# Mutating a nanobody against a YscE family protein

Charged side chains prefer to stay in water, while hydrophobic ones prefer to be covered. The site considered here mixes the two, with glutamates and arginines beside leucines and an isoleucine on helices bordered by loops. A binder has to cover the greasy parts without stranding a charge.

The target is a type III secretion system needle protein of the YscE family, from Tibeticola, and the sequence may represent just one domain.

Target sequence: MHPTIDLPAQATQPGPTSVTTASDIPKLIAALEGCLHPRAQRLRACLEREPQGAELERVRIEVLGLLTLSFGRREALRRLE

Starting nanobody (VHH): QVQLQESGGGLVQAGGSLRLSCAASGSISNFLSMDWDRQAPGKQRELVATIRRDGRTAYADSVKGRFTISRDNAKNTVYLQMNSLKPEDTAVYYCNALGFNDDGRLPRYWGQGTQVTVSS

Modelled complex:
């Protein structure tokens, strides 16, 4: 059985008040442009909930993996630079 | 199909330490990341720690400085070293991993969980 996972709502403002957090999320969403994999829509929705800290890192890794499947590793990394 | 099995949970006094292990049935070098999540009674499951294929780690704020995730590729095992344990760390801890399949999937594999109880 596969456990159901939701990103916790209470993570919307974890500790950091740095302005750099906002720039990461739009870049990740933009990196998914043109990705036709069905999970891309789910990952966009996750990013729109503004995950923070380690949860943002988990989503970033999933985006990298999905872009690698869709476009190859070199293009995936280029999109996330 | 990869299977993950956690071990090392149990009862420990506050201030104590515990090490969780997560053994995989196949090579863990193929995973993009391995994570520990936890779920306390009546609460939503939360990500505790993640380790990427390249070795980079990230932690929830509530455990930073107390918990360390690591892995041993030769043993196909991921660890969570938990120090300075507090009663609020009481939860079921789940190992999970993001795979990378030949058929173009990104499956997330989940273990069954191991109970950690921290007494005051």
């Amino acid at each position: 059985m596969h456990p159901t996972i939701d990103l916790p709502a209470q993570a919307t403002q974890p500790g950091p008040t740095s302005v750099t957090t906002a720039s990461d999320i739009p870049k990740l969403i933009a990196a998914l442009e043109g990705c036709l994999h069905p999970r891309a829509q789910r990952l966009r929705a996750c990013l729109e909930r503004e995950p923070q800290g380690a949860e943002l890192e988990r989503v970033r890794i999933e985006v990298l993996g999905l872009l690698t499947l869709s476009f190859g590793r070199r293009e995936a990394l280029r999109r996330l630079e | 199909q990869v299977q993950l099995q956690e071990s090392g949970g149990g009862l420990v006094q506050a201030g104590g330490s515990l090490r969780l292990s997560c053994a995989a049935s196949g090579s863990i070098s193929n995973f993009l990341s391995m994570d520990w999540d936890r779920q306390a009674p009546g609460k939503q499951r939360e990500l505790v720690a993640t380790i990427r294929r390249d070795g980079r780690t990230a932690y929830a704020d509530s455990v930073k400085g107390r918990f360390t995730i690591s892995r041993d590729n030769a043993k196909n095992t991921v660890y969570l070293q938990m120090n300075s344990l507090k009663p609020e760390d009481t939860a079921v801890y789940y190992c999970n991993a993001l795979g990378f399949n030949d058929d173009g999937r990104l499956p997330r594999y989940w273990g069954q969980g191991t109970q950690v109880t921290v007494s005051s």

Residues are numbered sequentially along each chain, with no antibody numbering scheme. All structures and binding changes here come from computer prediction, and none is measured.

## Asp35→Gly

Asp35, in the binder's CDR1, forms a salt bridge with target Arg58. What happens when its side chain is removed?

Result: Predicted binding is greatly reduced, and the model finds no reliable docking position. Glycine offers the arginine no countercharge and may also loosen the binder's backbone.

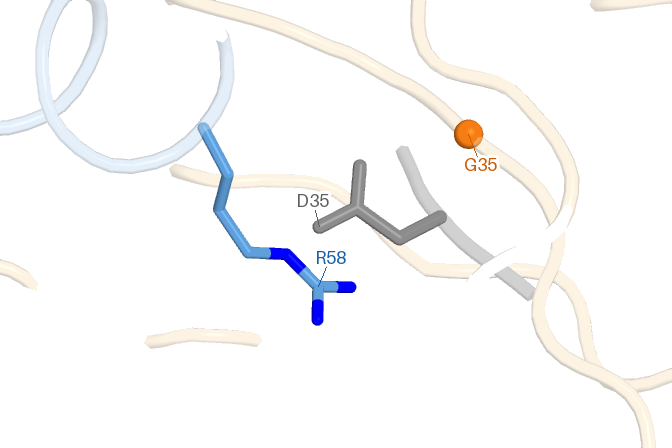
Asp35→Gly beside target Arg58, with the old side chain in gray, the new residue in orange and the target's residues in blue. In every panel, a dashed line is a polar contact in that particular model; a bond that most other predictions lack is treated as absent in the text.

## Leu98→Val/Leu106→Tyr

In CDR3, Leu98 rests against target Ile61 and Glu62. Leu106 covers target Gly65, Leu66 and Leu69, and its backbone hydrogen-bonds to target Arg39. How does shrinking one leucine and enlarging the other play out?

Result: The variant ranks far worse, with no dependable placement. Valine may leave a gap or tyrosine may crowd the helix, but the paired change cannot separate these explanations.

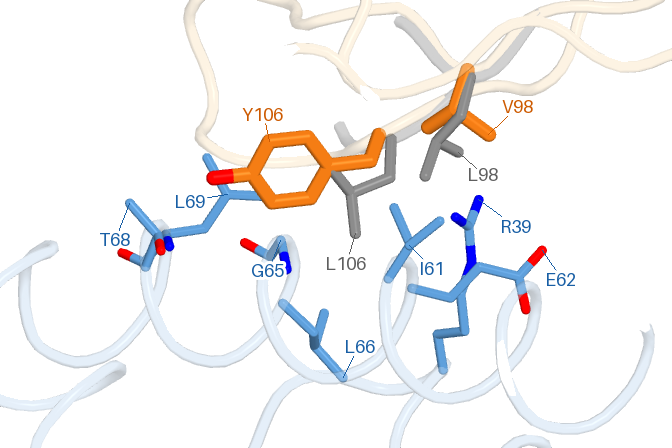
Leu98→Val/Leu106→Tyr laid onto the earlier pose, near target Arg39, Ile61, Glu62, Gly65, Leu66 and Leu69.

## Phe100→Leu

Phe100 of CDR3 lies against target Thr68 and Leu69. Does it matter whether this side chain is aromatic?

Result: Predicted binding is essentially unchanged. The binder shifts, but leucine touches the same residues, suggesting that either hydrophobic shape can cover this patch. The starting design remains the best so far.

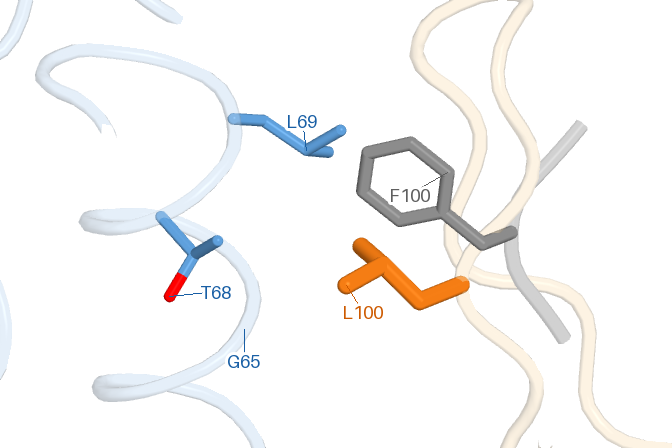
Phe100→Leu beside target Gly65, Thr68 and Leu69.

## Ser33→Arg/Arg52→Tyr

Ser33 in CDR1 and Arg52 in CDR2 both touch target Ile61. What follows from placing an arginine at the first position and a ring at the second?

Result: This variant ranks much worse and cannot be docked with confidence. Arginine may be too large for the serine's space, or tyrosine may be a poor substitute for Arg52. Either mutation could be responsible.

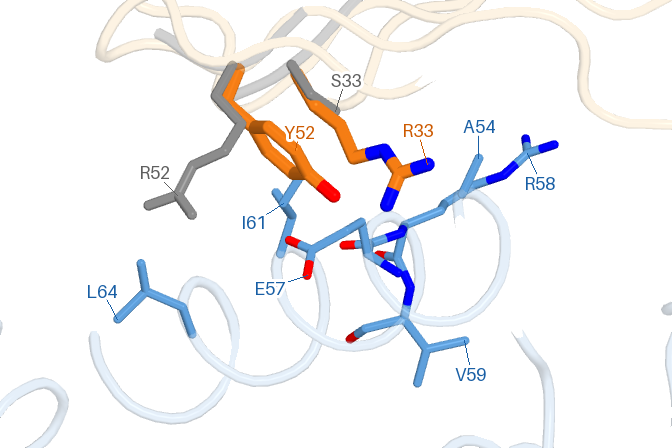
Ser33→Arg/Arg52→Tyr laid onto the earlier pose, near target Glu57, Arg58, Ile61 and Leu64.

## Arg52→Lys/Arg105→Ile

Binder Arg52 contacts target Ile61, while Arg105 in CDR3 only grazes target Leu69. How does the binder fare with a different positive side chain at 52 and a hydrophobic one at 105?

Result: Predicted binding drops sharply, leaving the complex uncertain. Lysine lacks arginine's flat, hydrogen-bonding guanidinium group, which may matter, though isoleucine could equally be disturbing CDR3.

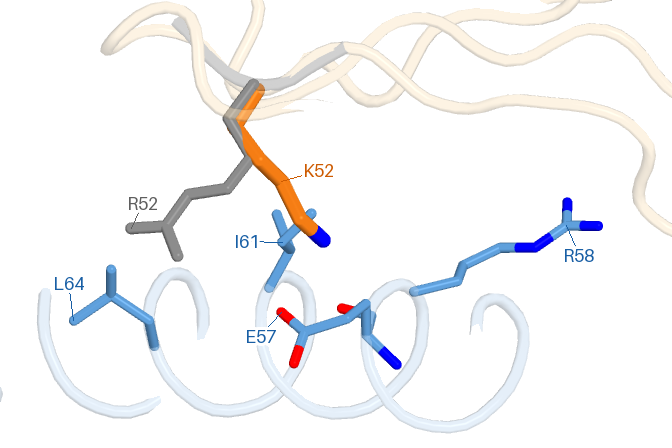
Arg52→Lys laid onto the earlier pose, near target Glu57, Arg58, Ile61 and Leu64.

## Arg52→Phe/Leu98→Arg

Binder Arg52 and Leu98 both lean on target Ile61, and Leu98 also meets target Glu62. What if the charged position becomes hydrophobic and the hydrophobic one charged?

Result: The pair ranks far worse, and no convincing pose emerges. An arginine at 98 could in principle pair with Glu62, but it also brings charge up against Ile61. That cost cannot be distinguished from the loss of Arg52.

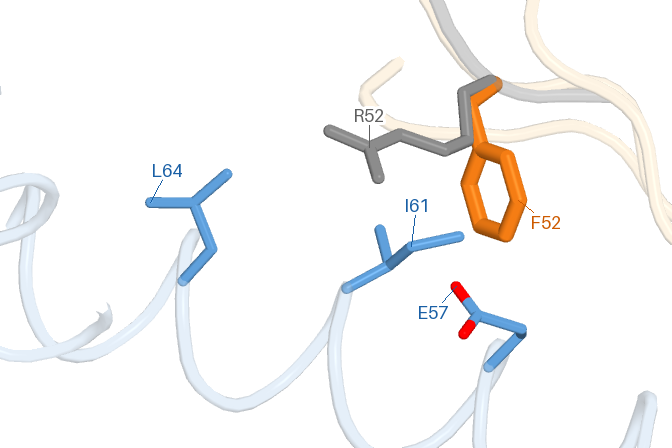
Arg52→Phe laid onto the earlier pose, near target Glu57, Ile61 and Leu64.

## Arg56→Tyr

Arg56 in CDR2 has no consistent contact with the target. What does an aromatic side chain do here?

Result: Predicted binding is improved, and this becomes the best design so far. The pose shifts, and Tyr56 settles against target Glu57. Its ring probably supplies a broad surface for the glutamate's carbon chain, where the flexible arginine found no steady partner. The following variants carry Tyr56 unless they replace it.

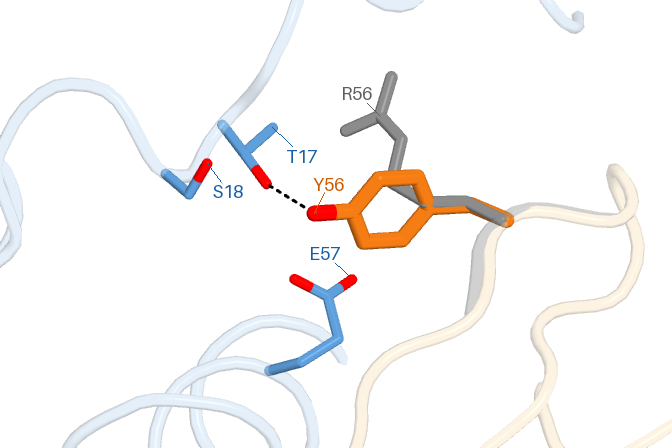
Arg56→Tyr near target Thr17, Ser18 and Glu57, with the old binder laid onto the new pose.

## Asp54→Tyr

Asp54, in the same binder loop, just brushes target Gln13. How does a tyrosine behave at this position?

Result: It ranks much worse than the best design so far, with no trustworthy pose. So faint a contact does not explain the loss. The aspartate may help shape the CDR2 turn, or the ring may lack room.

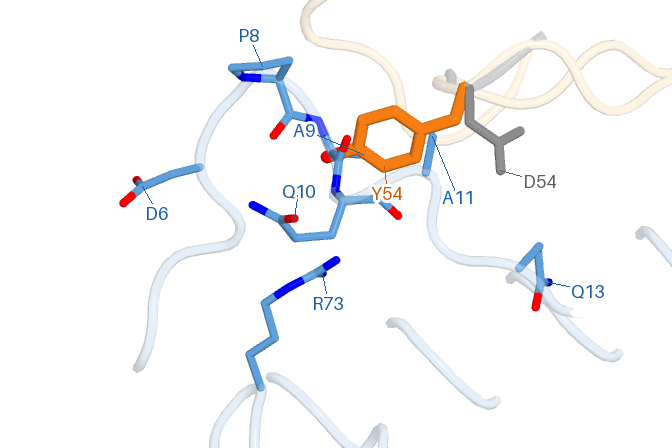
Asp54→Tyr laid onto the earlier pose, near target Asp6, Pro8, Gln10, Gln13 and Arg73.

## Arg53→Phe/Tyr56→Pro

Binder Arg53 sits against target Leu7, and Tyr56 against target Glu57. What is the effect of a ring at 53 and a rigid proline at 56?

Result: The ranking is about level, so neither mutation is kept. In a shifted pose, Phe53 contacts target Ile5 and Leu7, while Pro56 only skims target Pro16 and Ser18. Binder Thr57 gains backbone-to-backbone hydrogen bonds with Pro16 and Ser18, and binder Ser33 picks up contact with target Ile61. These gains may offset the lost tyrosine packing.

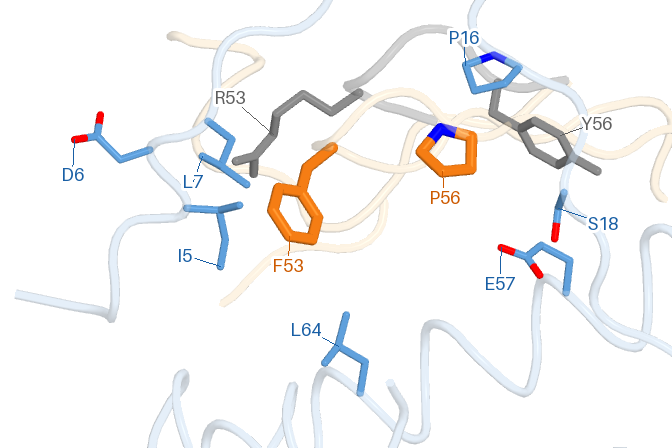
Arg53→Phe/Tyr56→Pro among target Ile5, Leu7, Pro16, Ser18 and Glu57.

## Phe100→Leu with Tyr56 in place

In the best design so far, binder Phe100 touches target Gly65 as well as Thr68 and Leu69. How does leucine compare in this setting?

Result: Predicted binding again holds roughly steady, and Phe100 stays. Leucine keeps Thr68 and Leu69 but misses Gly65, and as the pose moves, binder Thr50 loses touch with target Glu57. Covering Thr68 and Leu69 appears to be this position's main job.

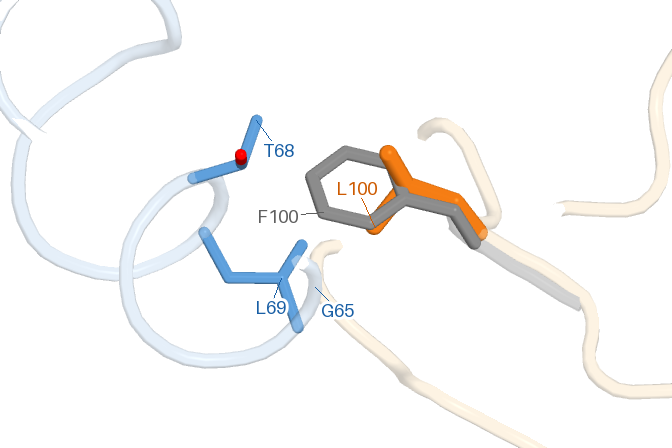
Phe100→Leu near target Gly65, Thr68 and Leu69, with the old binder laid onto the new pose.

## Ala58→Met

Ala58 in CDR2 nestles against target Ala54 and Glu57. What does a longer hydrophobic side chain do there?

Result: Predicted binding is reduced, and the binder's position becomes uncertain. A methyl group already reaches the helix, so methionine probably has too little space.

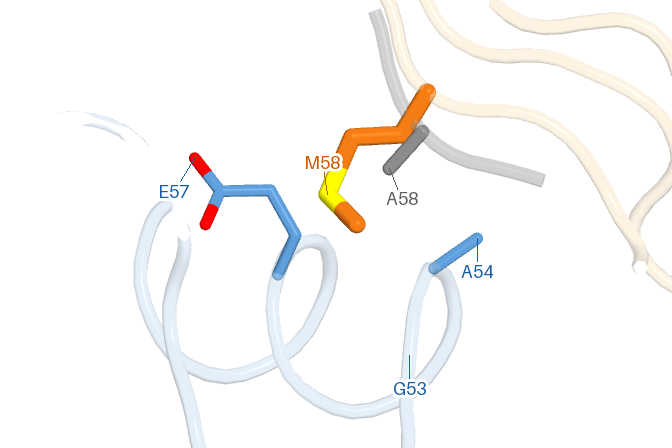
Ala58→Met beside target Gly53, Ala54 and Glu57.

## Leu106→Ile

Binder Leu106 lies over target Gly65, Leu66 and Leu69, with its backbone bonded to target Arg39. Does an isomer behave the same way?

Result: Isoleucine ranks far worse and yields no reliable complex. It branches closer to the backbone, which could spoil the fit over Gly65 or misalign the hydrogen bond. A need for leucine's particular shape would also fit the earlier variant containing Tyr106.

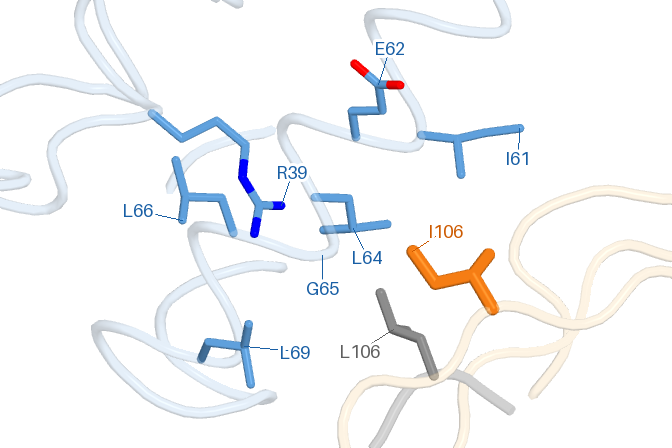
Leu106→Ile near target Arg39, Glu62, Gly65, Leu66 and Leu69.

## Asn101→Tyr

Asn101 in CDR3 makes no lasting contact with the target. What happens when it becomes a tyrosine?

Result: Predicted binding falls steeply, with no well-defined pose. Target contacts offer no explanation. Asparagine often supports turns, so the shape of CDR3 may be at stake.

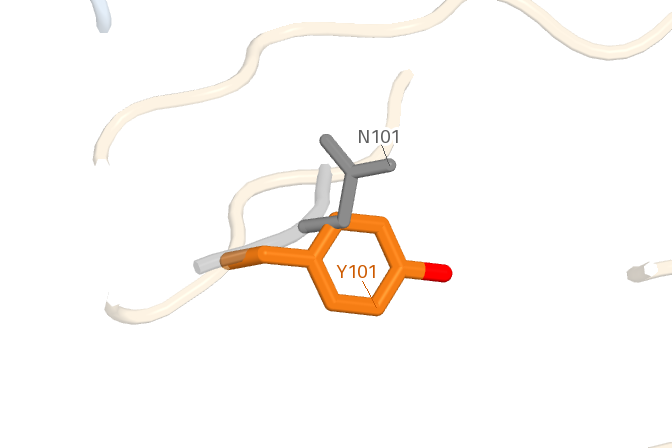
Asn101→Tyr, with no target residue close enough to be drawn.

## Leu98→Phe/Gly104→Asn

Binder Leu98 contacts target Ile61 and Glu62, while Gly104 now only grazes target Leu69. How do larger residues fare at both CDR3 positions?

Result: The variant ranks better, and both mutations join Tyr56 in the best design so far. Phe98 keeps the leucine's partners, and Asn104 rests against Leu69. The ring may fill its space more fully, while asparagine adds surface and can adopt some of glycine's unusual backbone angles. Neither can be credited alone.

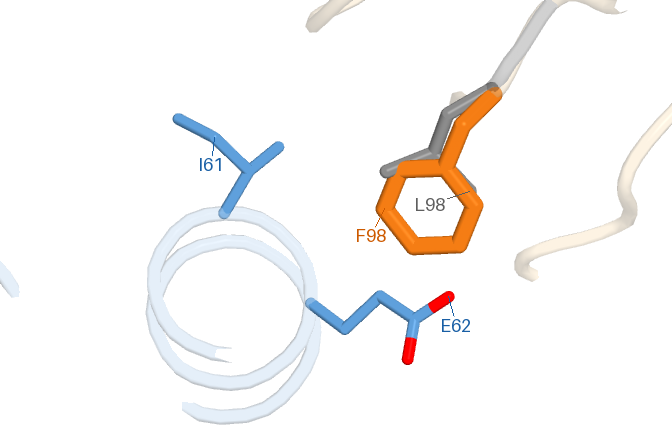
Leu98→Phe beside target Ile61 and Glu62.

## Arg52→Asn

Binder Arg52 now lies along target Glu57 and Ile61 and forms a salt bridge with Glu57, though it is also near the like-charged target Arg60. What does a short, neutral side chain change?

Result: Predicted binding is greatly reduced, and the model cannot place the binder reliably. Any relief from repulsion seems outweighed by losing the salt bridge and packing. This mutation isolates position 52. Together with the earlier variants containing Tyr, Lys or Phe, it suggests that arginine's reach and guanidinium group both matter.

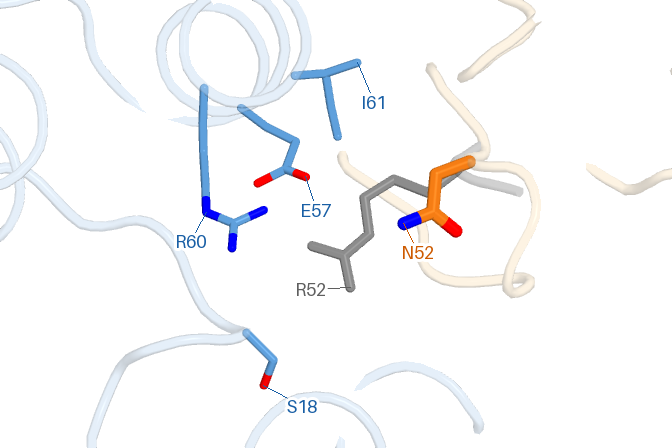
Arg52→Asn laid onto the earlier pose, near target Ser18, Glu57, Arg60 and Ile61.

## Thr57→Ala

In the best design so far, Thr57 of CDR2 has no regular target partner. Does trimming it make a difference?

Result: Predicted binding is improved, and the mutation is kept. Alanine makes no steady contact either, so contacts do not account for the gain. It may let the neighboring binder residues Tyr56 and Ala58 sit more comfortably.

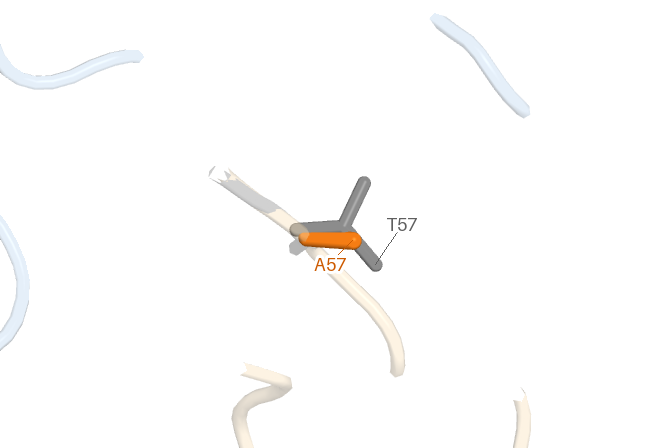
Thr57→Ala with the old binder laid onto the new pose, and no target residue close enough to be drawn.

## The final design

The best design overall carries Arg56→Tyr/Thr57→Ala/Leu98→Phe/Gly104→Asn. It ranks far better than the start, and its interface is predicted with confidence.

Final sequence: QVQLQESGGGLVQAGGSLRLSCAASGSISNFLSMDWDRQAPGKQRELVATIRRDGYAAYADSVKGRFTISRDNAKNTVYLQMNSLKPEDTAVYYCNAFGFNDDNRLPRYWGQGTQVTVSS

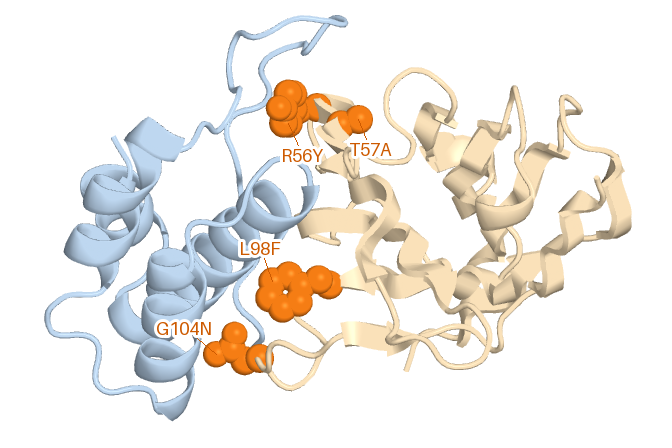
The whole final complex, with the target in pale blue, the binder in pale orange and side chains that differ from the start as orange spheres.

## What this target wants from a binder

The predictions favor partners for the target's charges. Target Arg58 forms salt bridges with binder Asp35 and Asp37 and a hydrogen bond with Asn96, while target Glu62 pairs with binder Arg108. Of these binder residues, only Asp35 is tested. Target Glu57 is best served by an arginine at binder position 52, which also covers Ile61 and hydrogen-bonds to Ser18 in the final model.

They also favor closely fitted packing. On the binder, that means tyrosine at 56 against target Val19 and Glu57, a small residue at 58 against target Ala54, and leucine at 106 over target Gly65, with its backbone bonded to Arg39. Phenylalanine or leucine at 100 suits target Thr68 and Leu69. Phenylalanine at 98, against target Ile61 and Glu62, is favored in combination with Asn104, and alanine is preferred to threonine at 57.

The predictions argue against removing the binder's Asp35 or Arg52, enlarging Ala58, reshaping Leu106, or putting tyrosine at 54 or 101, where having little target contact does not make a position free to change.